# Fitting an antibody Fv to a mixed polar and aromatic surface

A protein surface that mixes charged side chains, aromatic rings and exposed backbone poses a difficult chemical problem. A binder must cover the nonpolar groups while replacing the hydrogen bonds that buried polar groups once made with water. The strands and loops of a DUF6504 domain-containing protein from Chloroflexota presented such a site to a series of antibody Fv variants. All structures and binding effects described here were computed predictions, not experimental findings.

Target sequence: MSEVRVHCAGGAEYPQQPRVFEWLGARYSVAQVLHEWRLPDGIGYRVSTADGAQYELVYRPAREVWEVHALVD

Starting Fv: VH: EVQLVQSGAEVKKPGSSVKVSCKASGGSFSNSVISWVRQAPGQGLEWMGVIDILQDFINYAQKFQGRVTITADESTSTAYMELSSLRSEDTAVYYCARISFGEGFRTSWGQGTLVTVSS VL: NFMLTQPHSVSESPGKTVTISCTRSSGNIGNAYVQWYQQRPGSAPTTVIYEDNERPSGVPDRFSGSIDSSSNSASLTISGLKTEDEADYYCQSVDSVRNVGVFGGGTKLTVL

Modelled complex:
């Protein structure tokens, strides 16, 4: 079970454009997807939230989990 | 069922450090989010910091920044909280709490560790 | 930073219903989940509500949680009060800007 839940556009089995993520008990509304990249074992998104903070969200299909990394700036 | 067992009570002198352990059993440790909370005698709960083990993320309340260090050892399924430069107002019961989300979400609490800081 | 404000104490008779409020001082209460913890004297806290309104296994359904966007608050409601419900109750949320937890000041519930 992933400790991060991500809600994407379209609701497809494969993630598309993240809209909201839940992490550490908080809900983060994605204001903008800044960058998207493909990985051999997943897909990454760099996003900004309404308060201007940035995060990297990585989906790993083999484990069906999301990873989140807060970008300190 | 996840259980958290903390290390025993400690008596410390001002200026020293304390390191409290929190051993998890049941469930996956690597997916754990462990927070640390303290409670001074007769007072409310005070949030200190968090580690998200899977995400390799650690964060602290501003009040404790520079004095607290939270770590985890996946090989022993144990989280640690170390508080340095102890003062008498650091006398409290220190708790670890595991947070999980999704199906069957729960927060499990350790039994608490009394740390007494006295001359 | 925001604060979560709870009443210092509440009391009610066995069999009655109490509601304990948890008001967020700034930013929206809906920006993060609210948890509720029960703490009996001399014991560690235990979770009675998580994710605003969900009960852990073993918590009776007379415990319920709710969110009121208009008052920017969360509430813990305990119906059918029992003397064993006498405890301190804490709400907790997360500051999503700073990624830190925030506790309310706690409420002492007396069952008379």
């Amino acid at each position: 079970m992933s400790e991060v839940r991500v809600h994407c556009a379209g609701g497809a089995e494969y993630p598309q454009q993240p809209r909201v993520f839940e992490w550490l008990g908080a809900r983060y509304s994605v204001a903008q997807v800044l960058h998207e990249w493909r990985l051999p074992d997943g897909i990454g998104y760099r996003v900004s939230t309404a308060d201007g903070a940035q995060y990297e969200l990585v989906y790993r299909p083999a484990r069906e989990v999301w990873e989140v990394h807060a970008l300190v700036d | 069922e996840v259980q958290l067992v903390q290390s025993g009570a400690e008596v410390k002198k001002p200026g020293s450090s304390v390191k409290v352990s929190c051993k998890a059993s049941g469930g996956s440790f690597s997916n754990s989010v462990i927070s640390w909370v303290r409670q001074a005698p007769g007072q409310g709960l005070e949030w200190m910091g968090v580690i998200d083990i899977l995400q390799d993320f650690i964060n602290y309340a501003q009040k404790f920044q520079g004095r607290v260090t939270i770590t985890a050892d996946e090989s022993t399924s144990t989280a640690y909280m170390e508080l340095s430069s102890l003062r008498s107002e650091d006398t409290a019961v220190y708790y670890c709490a595991r947070i999980s989300f999704g199906e069957g979400f729960r927060t499990s609490w350790g039994q608490g560790t009394l740390v007494t800081v006295s001359s | 930073n925001f604060m979560l404000t709870q009443p210092h104490s509440v009391s009610e008779s066995p069999g009655k219903t109490v509601t304990i409020s948890c008001t967020r001082s700034s930013g929206n209460i809906g920006n993060a989940y609210v948890q509720w913890y029960q703490q009996r004297p001399g014991s560690a806290p235990t979770t009675v509500i998580y994710e605003d309104n969900e009960r852990p296994s073993g918590v009776p359904d007379r415990f319920s949680g709710s969110i009121d966007s208009s008052s920017n608050s969360a509430s813990l409601t305990i119906s059918g009060l029992k003397t064993e419900d006498e405890a301190d109750y804490y709400c907790q949320s997360v500051d999503s800007v700073r990624n830190v937890g925030v506790f309310g000041g706690g409420t002492k519930l007396t069952v008379l």

Binder residues carry the prefix VH or VL, and residues without a prefix belong to the target. Numbering is sequential along each chain rather than following an antibody scheme. Each mutant was made from, and compared with, the running best, initially the starting Fv.

## 1. VH F57V

Predicted status of VH F57V: affinity greatly diminished versus the running best. In CDR-H2, VH Phe57 had rested against Trp23, Leu24 and Ala70. The mutant could not be placed reliably on the target, perhaps because a short, branched valine could not cover the nonpolar patch spanned by the ring.

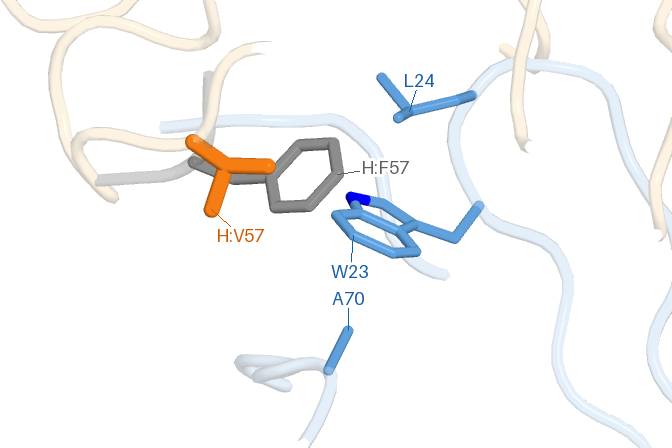
VH F57V near Trp23, Leu24 and Ala70, with the old side chain gray, the new one orange and target residues blue. In every panel, a dashed line is a polar contact in that particular model; the text follows the consensus of the predictions, so the two can differ.

## 2. VH Q55W + VL N31Q

VH Q55W + VL N31Q was predicted to be highly detrimental to binding, relative to the running best. VH Gln55 in CDR-H2 had hydrogen-bonded to the backbone of Trp66 and Val68, while VL Asn31 in CDR-L1 had bonded to Arg27, backbone to backbone. No dependable binding geometry emerged. Tryptophan may have crowded the target strand, but the substitutions were not tested separately.

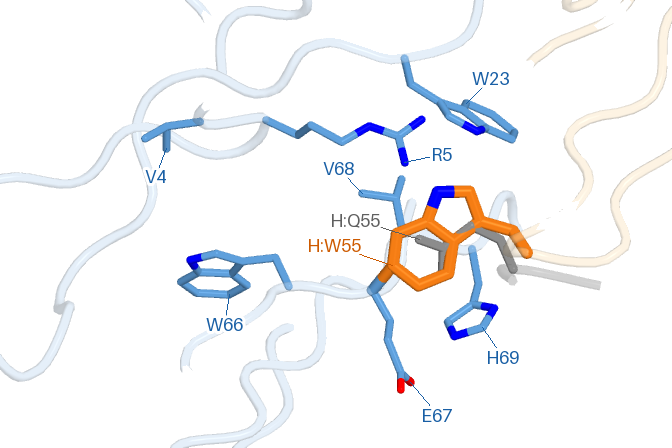
VH Q55W beside Val4, Trp66, Glu67 and Val68.

## 3. VL S96M

The expected effect of VL S96M was much weaker binding. VL Ser96 in CDR-L3 had lain against Tyr28, and with methionine the arrangement of the complex became uncertain. A long nonpolar side chain may have been a poor substitute for a polar one here.

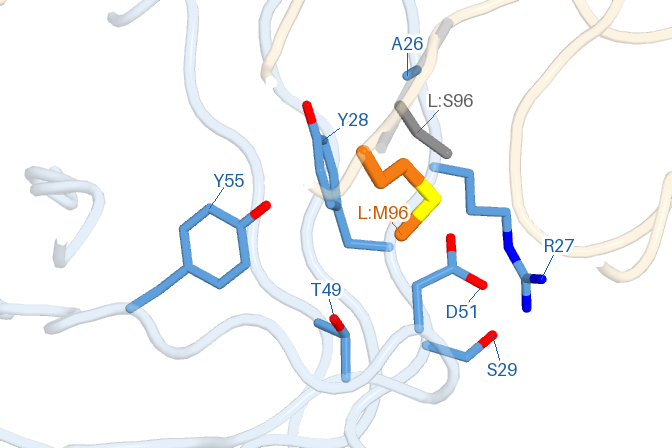
VL S96M among Ala26, Arg27, Tyr28 and Asp51.

## 4. VH Q55I

With VH Q55I, predicted affinity fell far below that of the running best. Besides its hydrogen bonds, VH Gln55 had made close contact with Val4, Glu67 and Val68. Isoleucine has no side-chain amide to offer the target backbone, which plausibly explained why the mutant lacked a well-defined binding mode.

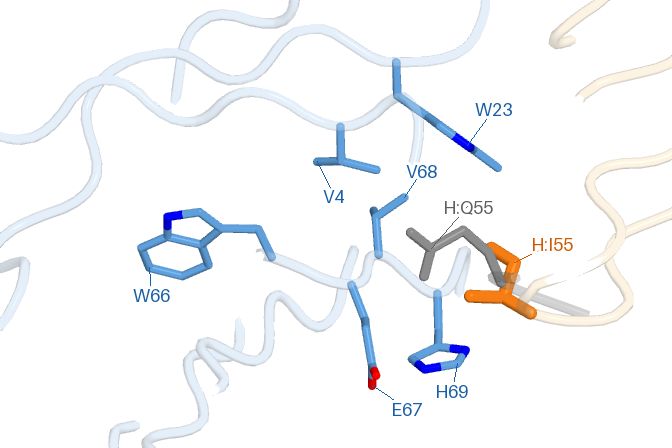
VH Q55I near Val4, Trp66, Glu67 and Val68.

## 5. VH F101Y + VL D52N

Relative to the running best, VH F101Y + VL D52N was modelled as neutral for binding. In CDR-H3, VH Tyr101 kept the phenylalanine's contacts with Leu24 and Gly25 but lost that with Glu3. In CDR-L2, VL Asn52 gave up the aspartate's salt bridge to Arg27. Either that bridge contributed little or the tyrosine compensated, and the pair was not kept.

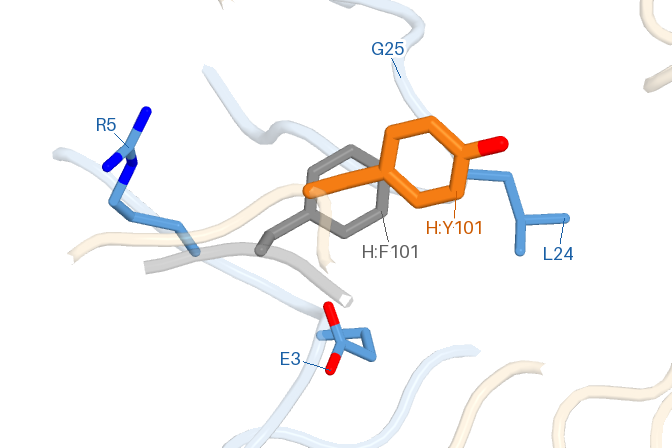
VH F101Y with Glu3, Arg5, Leu24 and Gly25.

## 6. VL G30A + VL Y33R

The computed effect of VL G30A + VL Y33R was that binding became far weaker. In CDR-L1, the VL Gly30 backbone had hydrogen-bonded to Arg27. VL Tyr33 had nestled against Glu22, Gly25 and Arg27, with hydrogen bonds to Arg5, Glu22 and the Gly25 backbone. The mutant had no trustworthy placement. Added positive charge near the target arginines, loss of the ring or loss of glycine's flexibility could each have contributed.

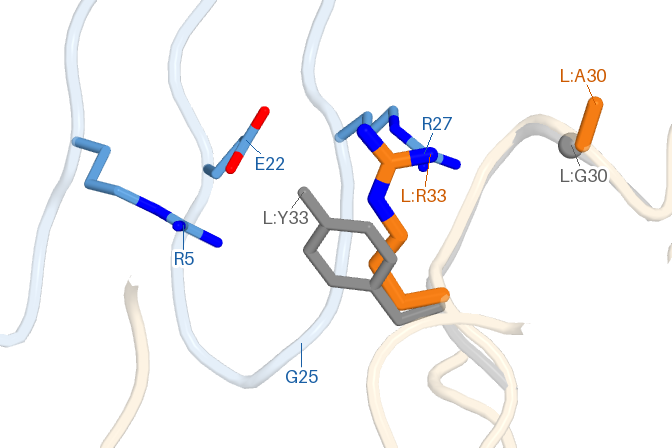
VL G30A + VL Y33R laid onto the earlier design's pose, near Arg5, Glu22, Gly25 and Arg27.

## 7. VL A32R + VL N99W

Predicted status of VL A32R + VL N99W: affinity sharply diminished versus the running best. VL Ala32 in CDR-L1 had touched Ala26, and VL Asn99 in CDR-L3 had hydrogen-bonded to Tyr28. Both replacements were much bulkier, so crowding was plausible, although the modelled complex was too uncertain to implicate either.

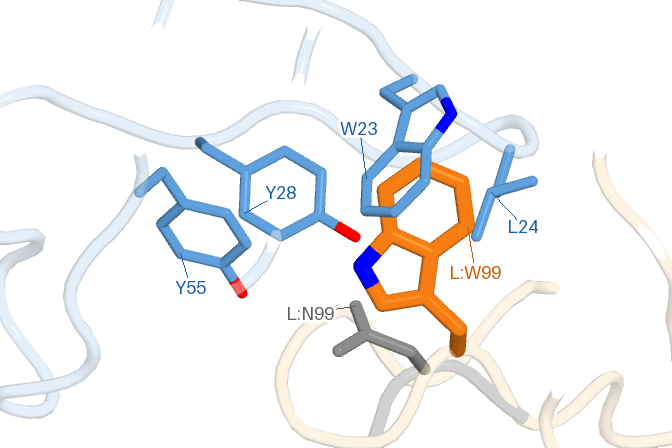
VL N99W superimposed on the earlier design's pose, beside Trp23, Leu24, Tyr28 and Tyr55.

## 8. VH G102E

VH G102E was expected to be very harmful to binding, relative to the running best. VH Gly102 in CDR-H3 had only grazed Met1 and Arg5. Although glutamate could in principle pair with arginine, no convincing complex formed. The sparse contacts did not explain this, but the loop may have needed glycine's small size or unusual backbone angles.

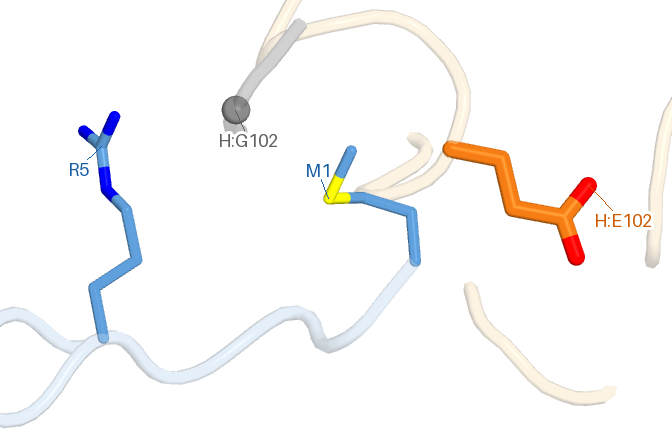
VH G102E overlaid on the earlier design's pose, near Met1 and Arg5.

## 9. VH Q55N

The predicted effect of VH Q55N was stronger binding, and this mutant became the running best. VH Asn55 still lay against Val68 and hydrogen-bonded to its backbone, but shed glutamine's contacts with Val4, Trp66 and Glu67. The contacts alone therefore did not explain the gain. Unlike isoleucine or tryptophan, asparagine preserved the amide, and its shorter chain may have cost less entropy to immobilize.

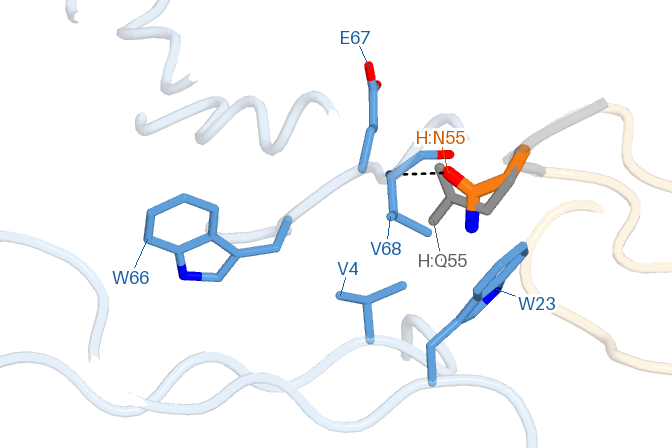
VH Q55N alongside Val4, Trp66, Glu67 and Val68.

## 10. VH L54I + VH S100T

For VH L54I + VH S100T, computed affinity diminished versus the running best. VH Leu54 in CDR-H2 had leaned on Glu67, and the VH Ser100 backbone in CDR-H3 had hydrogen-bonded to Glu3. Neither replacement held a persistent contact. Both introduced branching next to the backbone, which may have disturbed either loop.

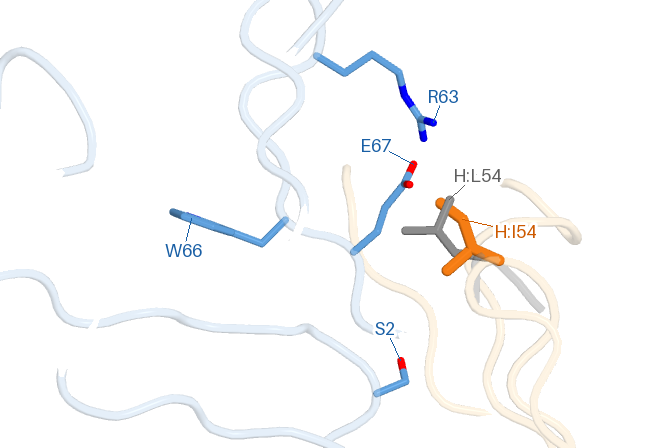
VH L54I near Ser2, Arg63, Trp66 and Glu67.

## 11. VH L54F + VH I99R

VH L54F + VH I99R was predicted to be beneficial for binding, and both substitutions entered the running best. VH Phe54 kept the Glu67 contact and also reached Ser2. In CDR-H3, where VH Ile99 had scarcely met Glu3, arginine formed a salt bridge with it. Broader packing, charge pairing or both apparently outweighed the loss of a hydrogen bond between the VL Ser96 backbone and Tyr28.

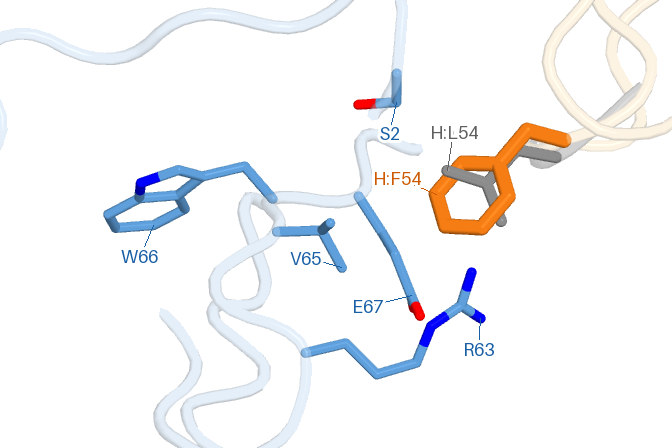
VH L54F among Ser2, Arg63, Val65, Trp66 and Glu67.

## 12. VH R99G + VL S96K

The expected effect of VH R99G + VL S96K was neither stronger nor weaker binding, so the running best stood. Glycine removed the Glu3 salt bridge. VL Lys96 kept the Tyr28 contact, reached Ala26 and hydrogen-bonded to the Arg27 backbone. Elsewhere, the VH Ser100 backbone gained a hydrogen bond to Glu3, and VH Phe101 met Arg5 and Glu22. These gains may have offset the lost bridge, or the bridge may have mattered little.

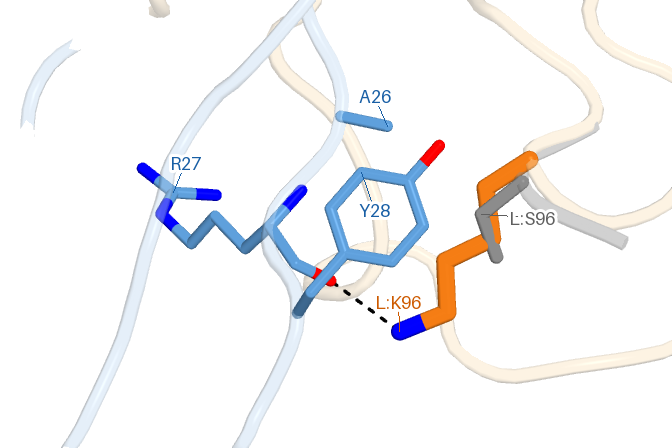
VL S96K beside Ala26, Arg27 and Tyr28.

## 13. VH D52M

Modelled status of VH D52M: affinity severely diminished versus the running best. VH Asp52 in CDR-H2 had hydrogen-bonded to Trp23 while touching Leu24. The mutant found no reliable orientation, suggesting that the indole NH needed a compact hydrogen-bond acceptor, a role for which methionine is poorly suited.

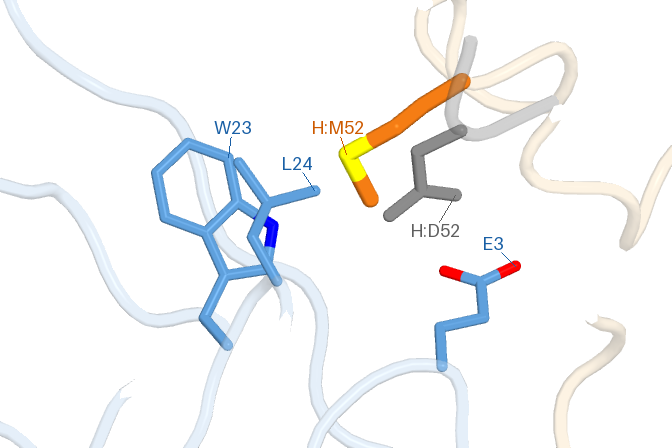
VH D52M with Glu3, Trp23 and Leu24.

## 14. VL G101S

VL G101S was computed to be neutral for binding, relative to the running best, and was not carried forward. Neither glycine nor serine at this CDR-L3 position engaged the target consistently. The loop presumably had room for a small side chain.

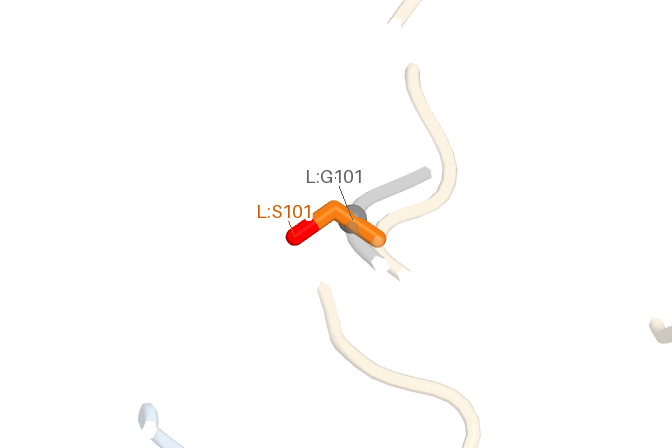
VL G101S, with no target residue close enough to be drawn.

## 15. VL S96Q

The predicted effect of VL S96Q was essentially unchanged binding, and serine was retained. VL Gln96 stayed against Tyr28, bonded to it through its own backbone and added a hydrogen bond to the Arg27 backbone. Such bonds may only have repaid the cost of displacing water. Tolerance of glutamine and lysine suggested that length alone had not been methionine's problem, although methionine was tested in an earlier background.

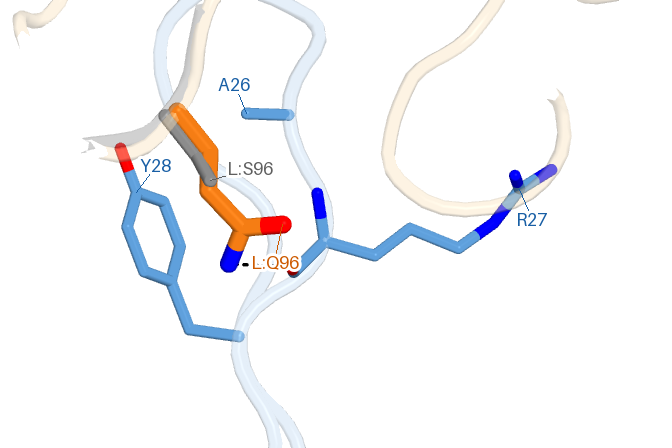
VL S96Q near Ala26, Arg27 and Tyr28.

## 16. VH F101L + VL E51R

With VH F101L + VL E51R, predicted affinity dropped steeply versus the running best. VH Leu101 preserved the phenylalanine's contact with Glu3. In CDR-L2, however, the salt bridge from VL Glu51 to Arg5 gave way to an arginine close to that same positive charge. Repulsion was the readiest explanation, though a cost from losing the ring could not be excluded.

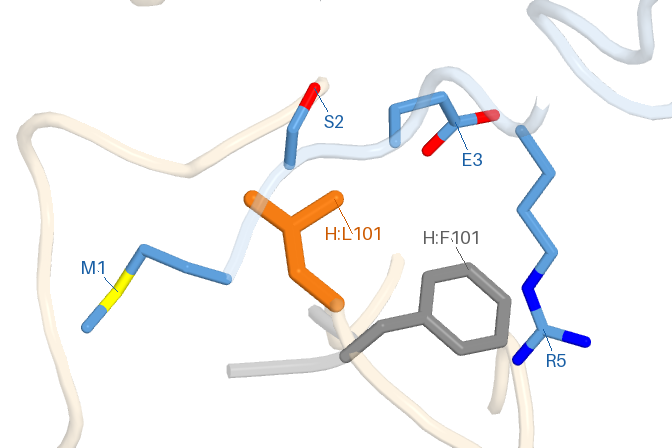
VH F101L among Met1, Ser2, Glu3 and Arg5.

## 17. VH V33D + VL E51M

Relative to the running best, VH V33D + VL E51M was expected to be strongly detrimental to binding. VH Val33 in CDR-H1 had sat against Glu3 and Leu24, whereas aspartate met Ser2 and Leu24. VL Met51 merely brushed Arg5, so that salt bridge was again lost. Its absence, an acid placed near Glu3 and nonpolar Leu24, or both could have been responsible.

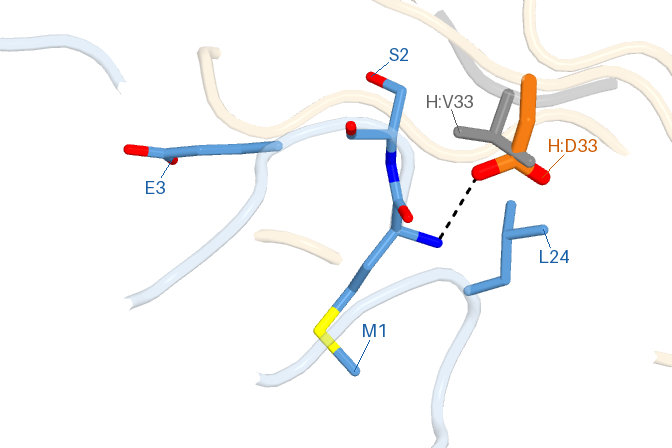
VH V33D beside Met1, Ser2, Glu3 and Leu24.

## 18. VL N99K

The computed effect of VL N99K was that binding became stronger, and the substitution was kept. In place of asparagine's hydrogen bond to Tyr28, VL Lys99 lay along Trp23 and Tyr55 and hydrogen-bonded to Tyr55. The VL Ser96 backbone also regained its bond to Tyr28. A flexible hydrocarbon stem with a polar tip seemed to suit these aromatic residues, where a rigid tryptophan may not have fitted.

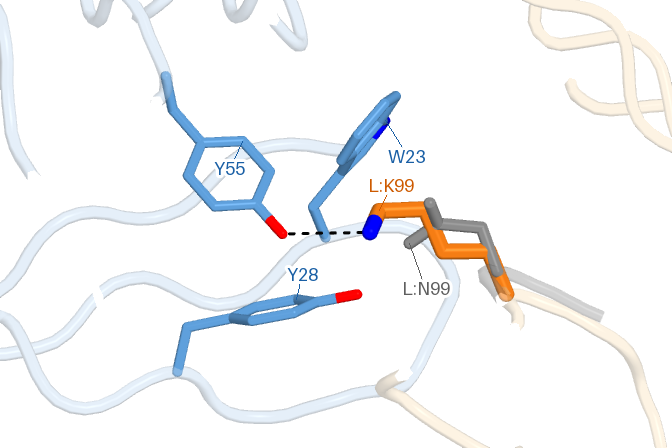
VL N99K with Trp23, Tyr28 and Tyr55.

## What the target asked of a binder

The best design overall carried VH L54F + VH Q55N + VH I99R + VL N99K. It was predicted to bind far better than the starting Fv, with a confidently modelled interface.

Final Fv: VH: EVQLVQSGAEVKKPGSSVKVSCKASGGSFSNSVISWVRQAPGQGLEWMGVIDIFNDFINYAQKFQGRVTITADESTSTAYMELSSLRSEDTAVYYCARRSFGEGFRTSWGQGTLVTVSS VL: NFMLTQPHSVSESPGKTVTISCTRSSGNIGNAYVQWYQQRPGSAPTTVIYEDNERPSGVPDRFSGSIDSSSNSASLTISGLKTEDEADYYCQSVDSVRKVGVFGGGTKLTVL

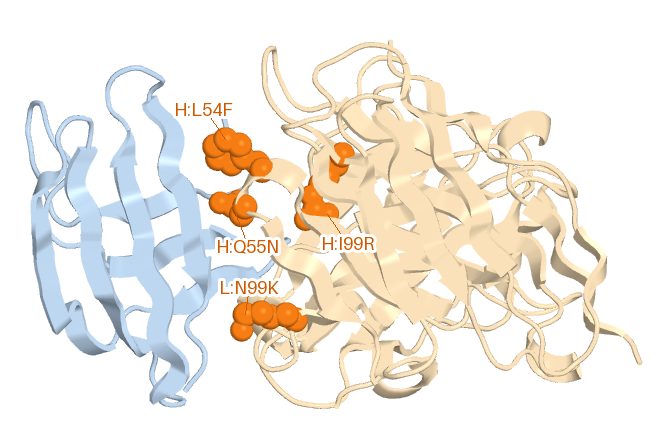
The whole final complex, with the target pale blue, the binder pale orange and side chains that differ from the start as orange spheres.

In VH, the predictions favored an aromatic ring at position 57 over Trp23 and Leu24, a compact acceptor at 52 for Trp23, and a short amide at 55 for the Val68 backbone. VH Phe54 against Glu67 and VH Arg99 opposite Glu3 were favored as a pair, although the arginine could be lost without predicted cost alongside VL S96K. Glycine was preferred to glutamate at VH 102.

In VL, the predictions favored lysine at position 99 against Trp23 and Tyr55, and accepted several polar residues at 96. Paired substitutions suggested, less directly, keeping an acid at VL 51 for Arg5, tyrosine at VL 33 against Glu22, Gly25 and Arg27, and small residues at VL 30 and 32.

The clearest changes to avoid were nonpolar replacements at VH 52, VH 55 and VL 96, with like charges near Arg5 or Glu3 also suspect. Extra contacts did not reliably improve predicted binding, and the predictions instead favored side chains whose length and polarity matched the target groups they faced.